The target is a dynein light chain from Ochrophyta, and the binder is a nanobody. The site spans helices, strands and loops of the target, with nonpolar side chains lying among charged ones.

Target sequence: MNEDLPPISEKEMRKLMSKALIKHTDMPQEMATETLEVITMAVDKFLNNKNYEAASLLIKNTLDKKFGLTWHCAVGEGFGFDVTCQNRYLIYVFYGNVGVVCYKC

Starting nanobody: EVQLVESGGGLVQPGGSLTLSCAASGFTIRFRVMAWYRQAPGKKRELVAGINFLGDTVYMDSVKGRFTISRDNAKNSVYLQMNSLRAEDTAVYYCATILNPFSALLGLPLEYLWGQGTLVTVSS

Residues are numbered sequentially along each chain, not by an antibody scheme. All structures and binding effects here are computed, and only experiments could confirm them.

At the start, the nanobody's CDR1 reaches target D44, L47 and Y95, CDR2 lies by target L16 and K19, and CDR3 stretches from target R14 and M17 to I22, L36 and V93.

Binder V33, in CDR1, rests against target M13, L16 and M17. Is the V33E variant predicted to outperform the starting design? It is, and it becomes the running best. The glutamate keeps target L16 and M17 but leaves M13, while binder K44 picks up target P6. These contacts do not explain why a charge is favored beside nonpolar residues.

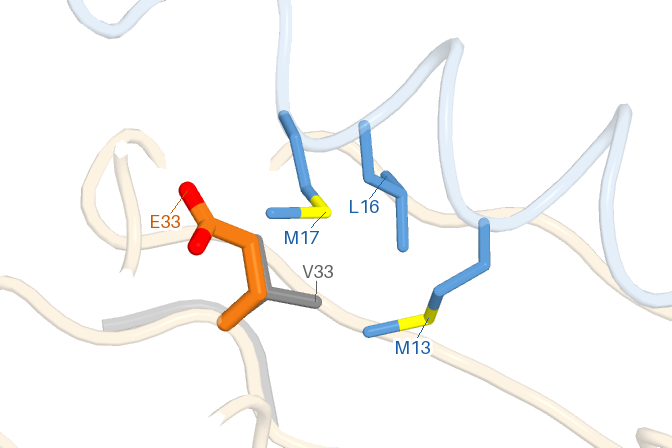
V33E beside target M13, L16 and M17, with the old side chain gray, the new one orange and target residues blue. These views use one predicted model apiece and draw its polar contacts as dashes; a bond that most other predictions lack is treated as absent in the text.

Binder D56, in CDR2, only grazes target L16 and K19. Does D56T compromise predicted binding? Yes, it does, so aspartate stays. Threonine still brushes target L16 but no longer K19, which suggests that a negative charge near that lysine is useful even without close contact.

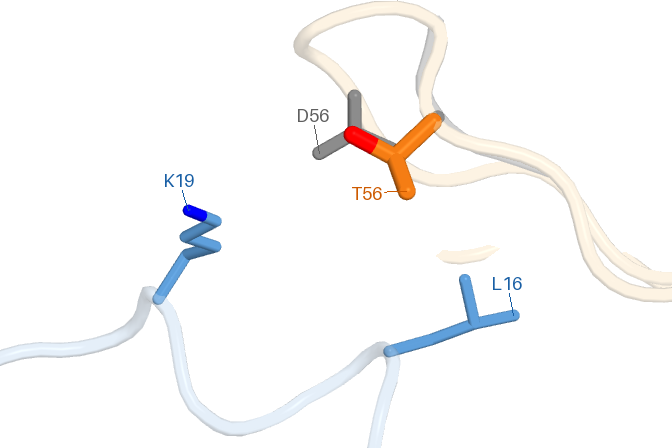
D56T with target L16 and K19.

Binder F53, in CDR2, lies on target G96. In CDR3, I98 touches target M13 and M17, and L108 touches target T33 and makes a backbone hydrogen bond to target R14. Is there any computed penalty from F53E, I98V and L108I together? None; they bring a gain, and all three are carried forward.

Binder E53 now skims target K19, V98 keeps only target M17, and I108 retains the hydrogen bond without target T33. Elsewhere, binder T28 gains a backbone-to-backbone hydrogen bond with target D44, binder F102 reaches target T40, and binder K44 leaves target P6. The loops may settle more comfortably, but no single mutation can take the credit.

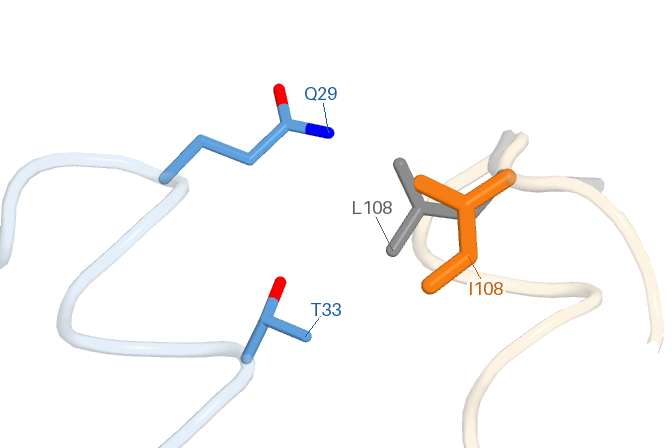
L108I with target Q29 and T33.

Binder R30, in CDR1, leans on target L47. Does R30S strengthen the modelled binding? No, it becomes far weaker, and arginine stays. The variant cannot be placed reliably on the target, so there are no new contacts to read. Perhaps the long arginine side chain covers the leucine in a way serine cannot.

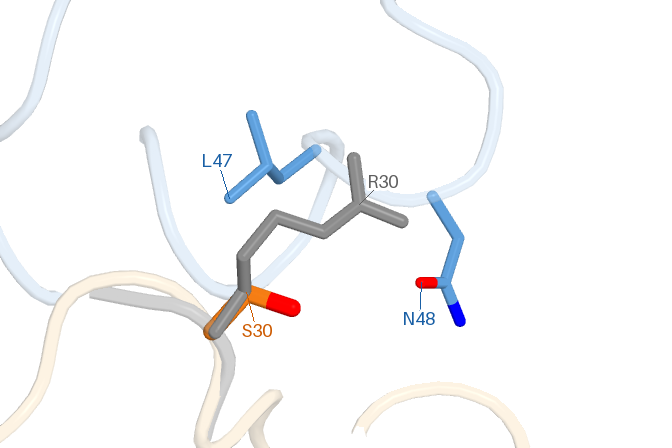
R30S laid onto the earlier design's pose, with target L47 and N48.

Imagine that the running best differs only by D56W, replacing the aspartate at the edge of target L16 and K19. How would its predicted affinity compare? It is far lower, and the mutation is dropped. No dependable complex emerges. Like threonine, tryptophan removes the negative charge, and its bulk may add to the cost.

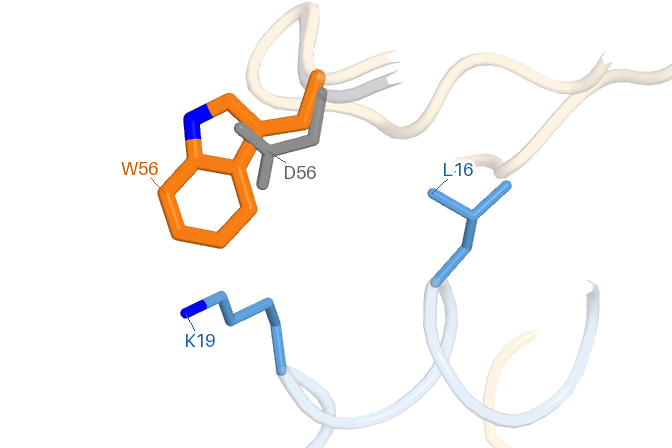
D56W laid onto the earlier design's pose, with target L16 and K19.

Binder T28, in CDR1, touches target D44 and L47, besides bonding to the D44 backbone. Is T28N expected to outperform the running best? No, it is on par and is not adopted. Asparagine keeps both neighbors and hydrogen bonds to target N48, while binder K44 regains target P6. The backbone bond disappears, however, so gains and losses may cancel.

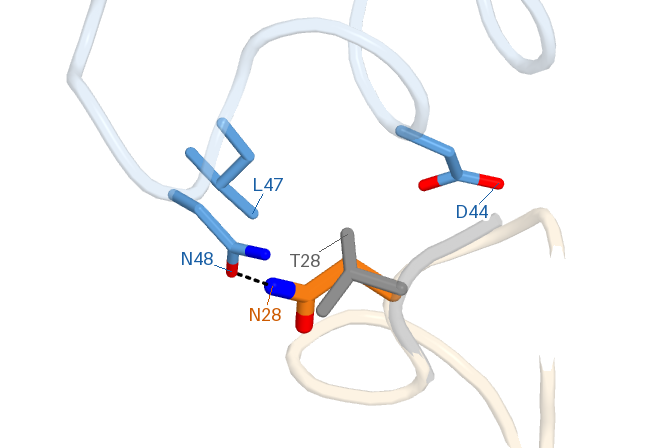
T28N with target D44, L47 and N48.

Does T28F, which puts a ring in place of that same threonine by target D44 and L47, compromise predicted binding? No, it matches the running best, which stands. Phenylalanine preserves the backbone bond and lies against target K45 and N48 instead. There seems to be room for bulk here, but little reward.

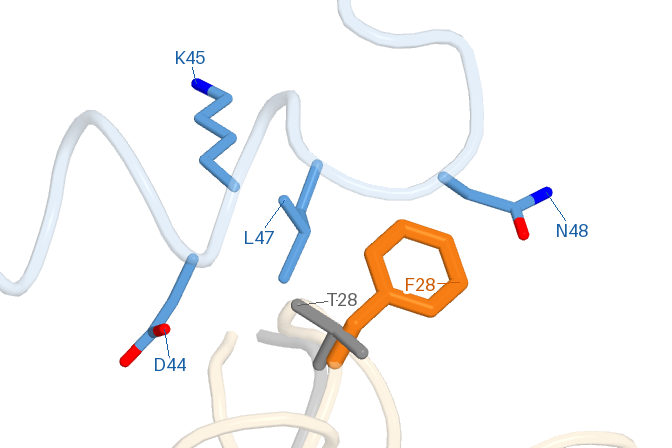
T28F with target D44, K45, L47 and N48.

Binder G107, in CDR3, makes only glancing contact with target R14. Is there any computed penalty from G107R? Yes, a large one, and glycine stays. Arginine also merely grazes target R14. Binder V98 gains target M13, but binder L47 loses it, binder F102 leaves target T40, and binder T28 loses its backbone bond. The loop may need glycine's flexibility, or the two arginines may repel.

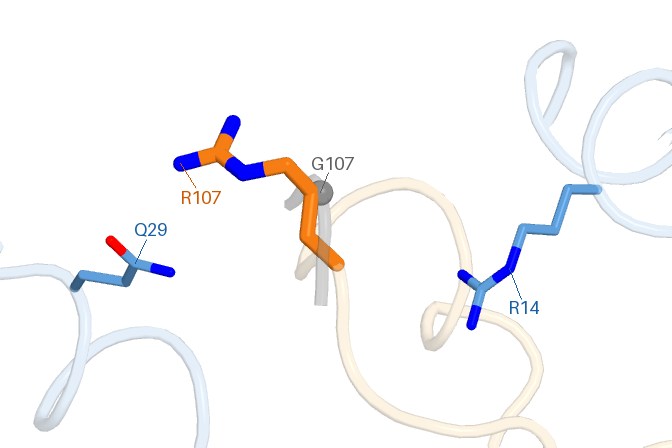
G107R with target R14 and Q29.

Binder N100, in CDR3, sits against target E37. Does N100H strengthen predicted binding? No, it weakens it greatly and is discarded. Histidine still meets target E37, and binder Y112 reaches target M13 as binder L47 leaves it. Hydrogen bonds from binder T28 and N52 to the backbone of target D44 and L16 are lost, hinting that the larger ring unsettles the other loops.

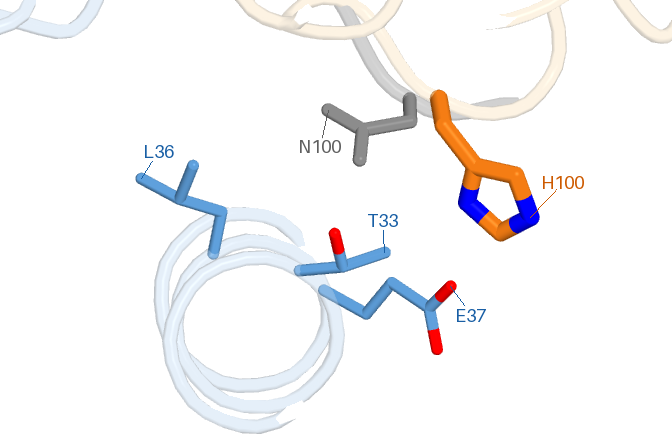
N100H with target T33, L36 and E37.

Suppose the only change is P101N, at a CDR3 proline nestled against target T40 and Y95. How would the modelled affinity compare? It falls far below the running best, so proline remains. Asparagine hardly reaches target M17, T40 and Y95. Some contacts appear, including a backbone hydrogen bond from binder A104 to target R14, but binder N100 and F102 lose target E37 and I22, and binder T28 loses its backbone bond. Proline probably supplies both a snug fit and a fixed bend.

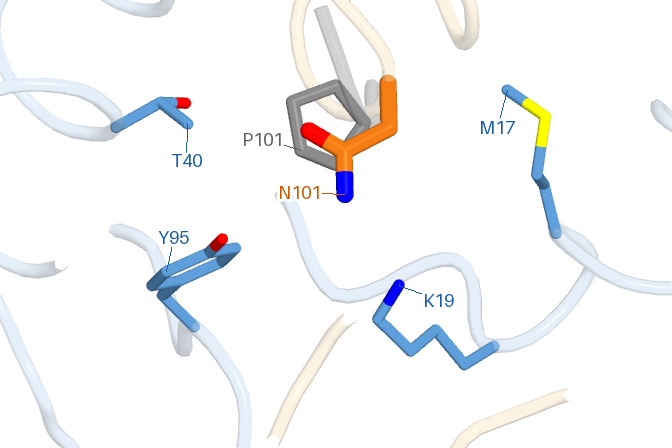
P101N with target M17, K19, T40 and Y95.

T28S removes a methyl group from the binder threonine beside target D44 and L47. Is this variant predicted to outperform the running best? Yes, and it takes its place. Serine keeps both contacts and the backbone bond, while binder F102 adds target L21. The unchanged local contacts do not explain the gain, though a smaller side chain may let the nanobody seat itself more easily.

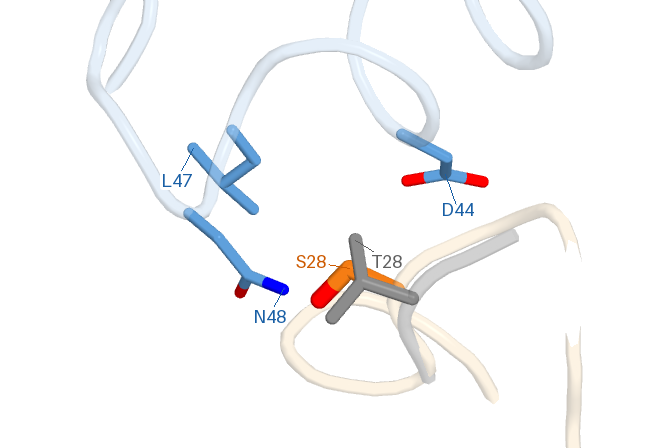
T28S with target D44, L47 and N48.

Binder L105, in CDR3, covers target strand residues L21 and I22. Does L105T compromise computed binding? Yes, severely, and leucine is retained. Threonine touches target A20 and I22 and hydrogen bonds to the A20 backbone, but the nanobody shifts. Despite other new contacts, binder S28 loses its hold on target D44 and L47. Added polar bonds apparently cannot replace leucine's nonpolar fit.

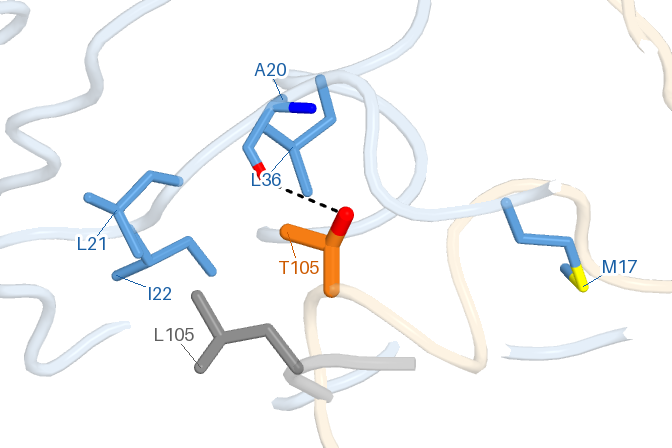
L105T with target M17, A20, L21, I22 and L36.

Binder G26 in CDR1 and G107 in CDR3 lightly touch target K45 and R14, respectively, while binder F102 nests among target A20, L21, I22, L36, T40, V93 and Y95. Is there any predicted penalty from combining G26K, F102N and G107R? Yes, a heavy one, and none is kept. No trustworthy binding arrangement is found. Losing the ring is a plausible cause, but G107R is already costly alone, so the blame cannot be apportioned.

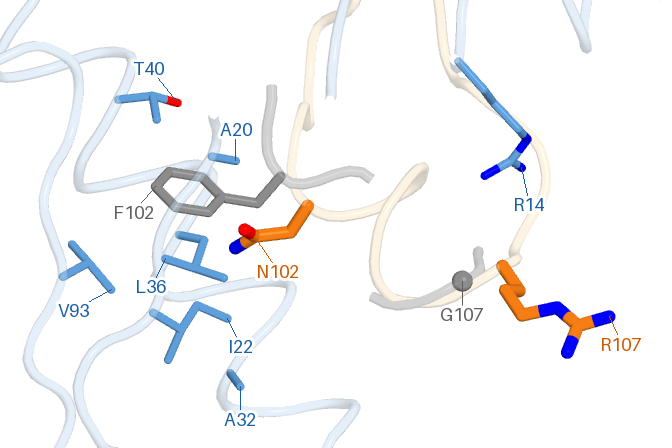
F102N and G107R laid onto the earlier design's pose, with target residues including R14, I22, L36 and V93.

Does P101L, replacing the binder proline on target T40 and Y95, strengthen modelled binding? No, it becomes much weaker, and proline stays. The variant's position on the target is uncertain. Since polar and nonpolar replacements both fare badly, proline's shape and backbone constraint probably matter more than greasiness alone.

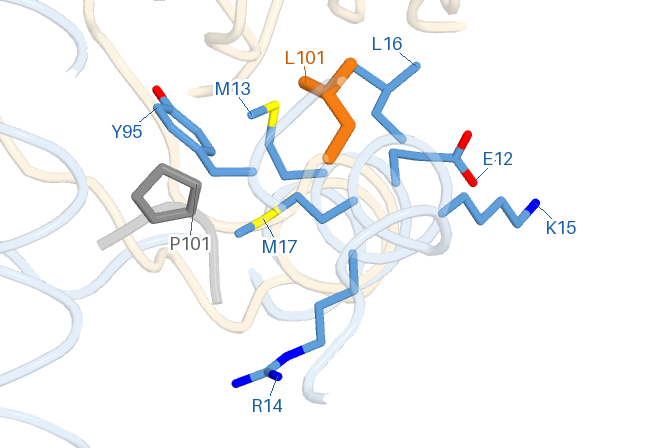
P101L laid onto the earlier design's pose, with target E12 through M17 and Y95.

Picture the running best with only A104Q, at a CDR3 alanine tucked against target R14 and M17. How would its expected affinity compare? It is far lower, so alanine stays. Glutamine finds no stable contact, and in the binder's framework Y37 loses target L5, while L47 loses target M13 and its hydrogen bond to target S9. The space probably suits only a small side chain.

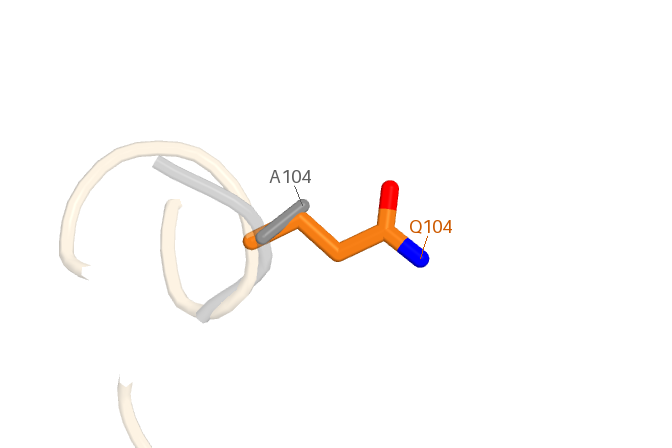
A104Q with the old binder laid onto the new pose, and no target residue near enough to draw.

Binder P109, in CDR3, just brushes target E10 and R14. Is P109L predicted to outperform the running best? No, it underperforms by a wide margin and is set aside. It yields no reliable complex. With so little direct contact, this proline may serve mainly to shape the loop.

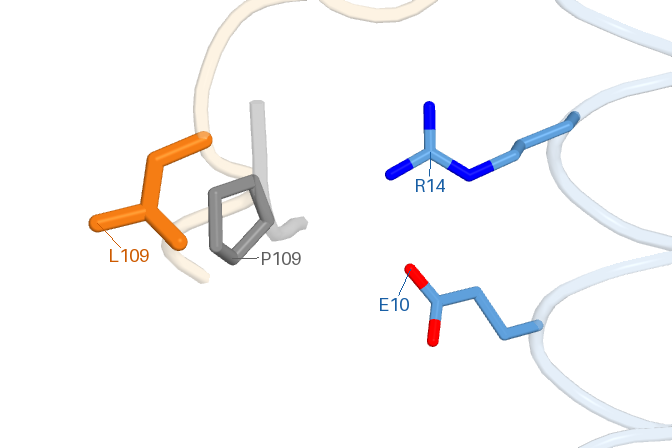
P109L laid onto the earlier design's pose, with target E10 and R14.

Binder F102, in CDR3, fills the largely nonpolar hollow that includes target I22, L36, V93 and Y95. Does F102M compromise predicted binding? Yes, greatly, and phenylalanine stays. Methionine holds only target L36. Binder S28 and L110 gain hydrogen bonds to target N48 and E10, although S28 no longer rests against target D44. A slender, flexible chain seems unable to fill the space as the ring does.

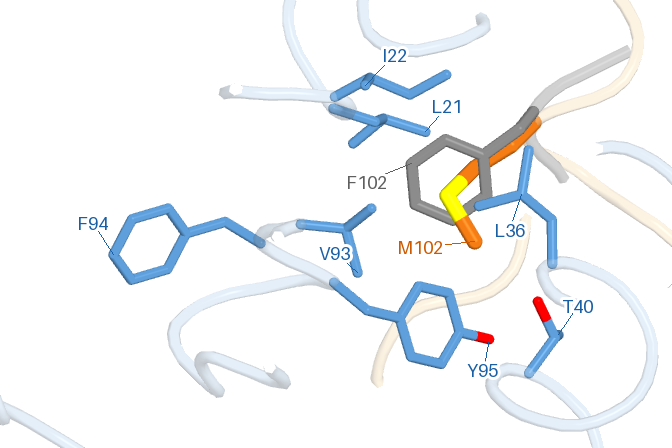
F102M with target L21, I22, L36, T40, V93, F94 and Y95.

The best design overall carries T28S, V33E, F53E, I98V and L108I. It is predicted to bind far better than the start, and its interface is modelled with confidence.

Final nanobody: EVQLVESGGGLVQPGGSLTLSCAASGFSIRFREMAWYRQAPGKKRELVAGINELGDTVYMDSVKGRFTISRDNAKNSVYLQMNSLRAEDTAVYYCATVLNPFSALLGIPLEYLWGQGTLVTVSS

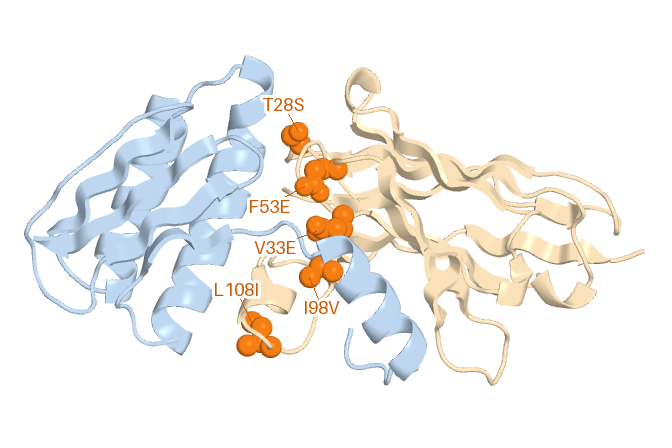
The final complex, with the target pale blue, the binder pale orange and side chains that differ from the start as orange spheres.

What, then, does this target want from a binder? The predictions favor a closely fitted CDR3, with aromatic F102 among target I22, L36, V93 and Y95, nonpolar L105 on target L21 and I22, and small A104 against target R14 and M17. They also favor keeping binder N100, P101, G107 and P109, probably for the loop's shape.

Outside CDR3, they favor the long binder R30 on target L47, acidic binder D56 near target K19, and glutamate over valine at binder position 33. Binder position 28 tolerates larger residues but does best with serine among those tried, and binder E53, V98 and I108 are supported only as a group. The predictions argue against enlarging the small CDR3 residues, replacing its prolines, or giving up nonpolar fit at binder positions 102 and 105, even when new hydrogen bonds appear in exchange.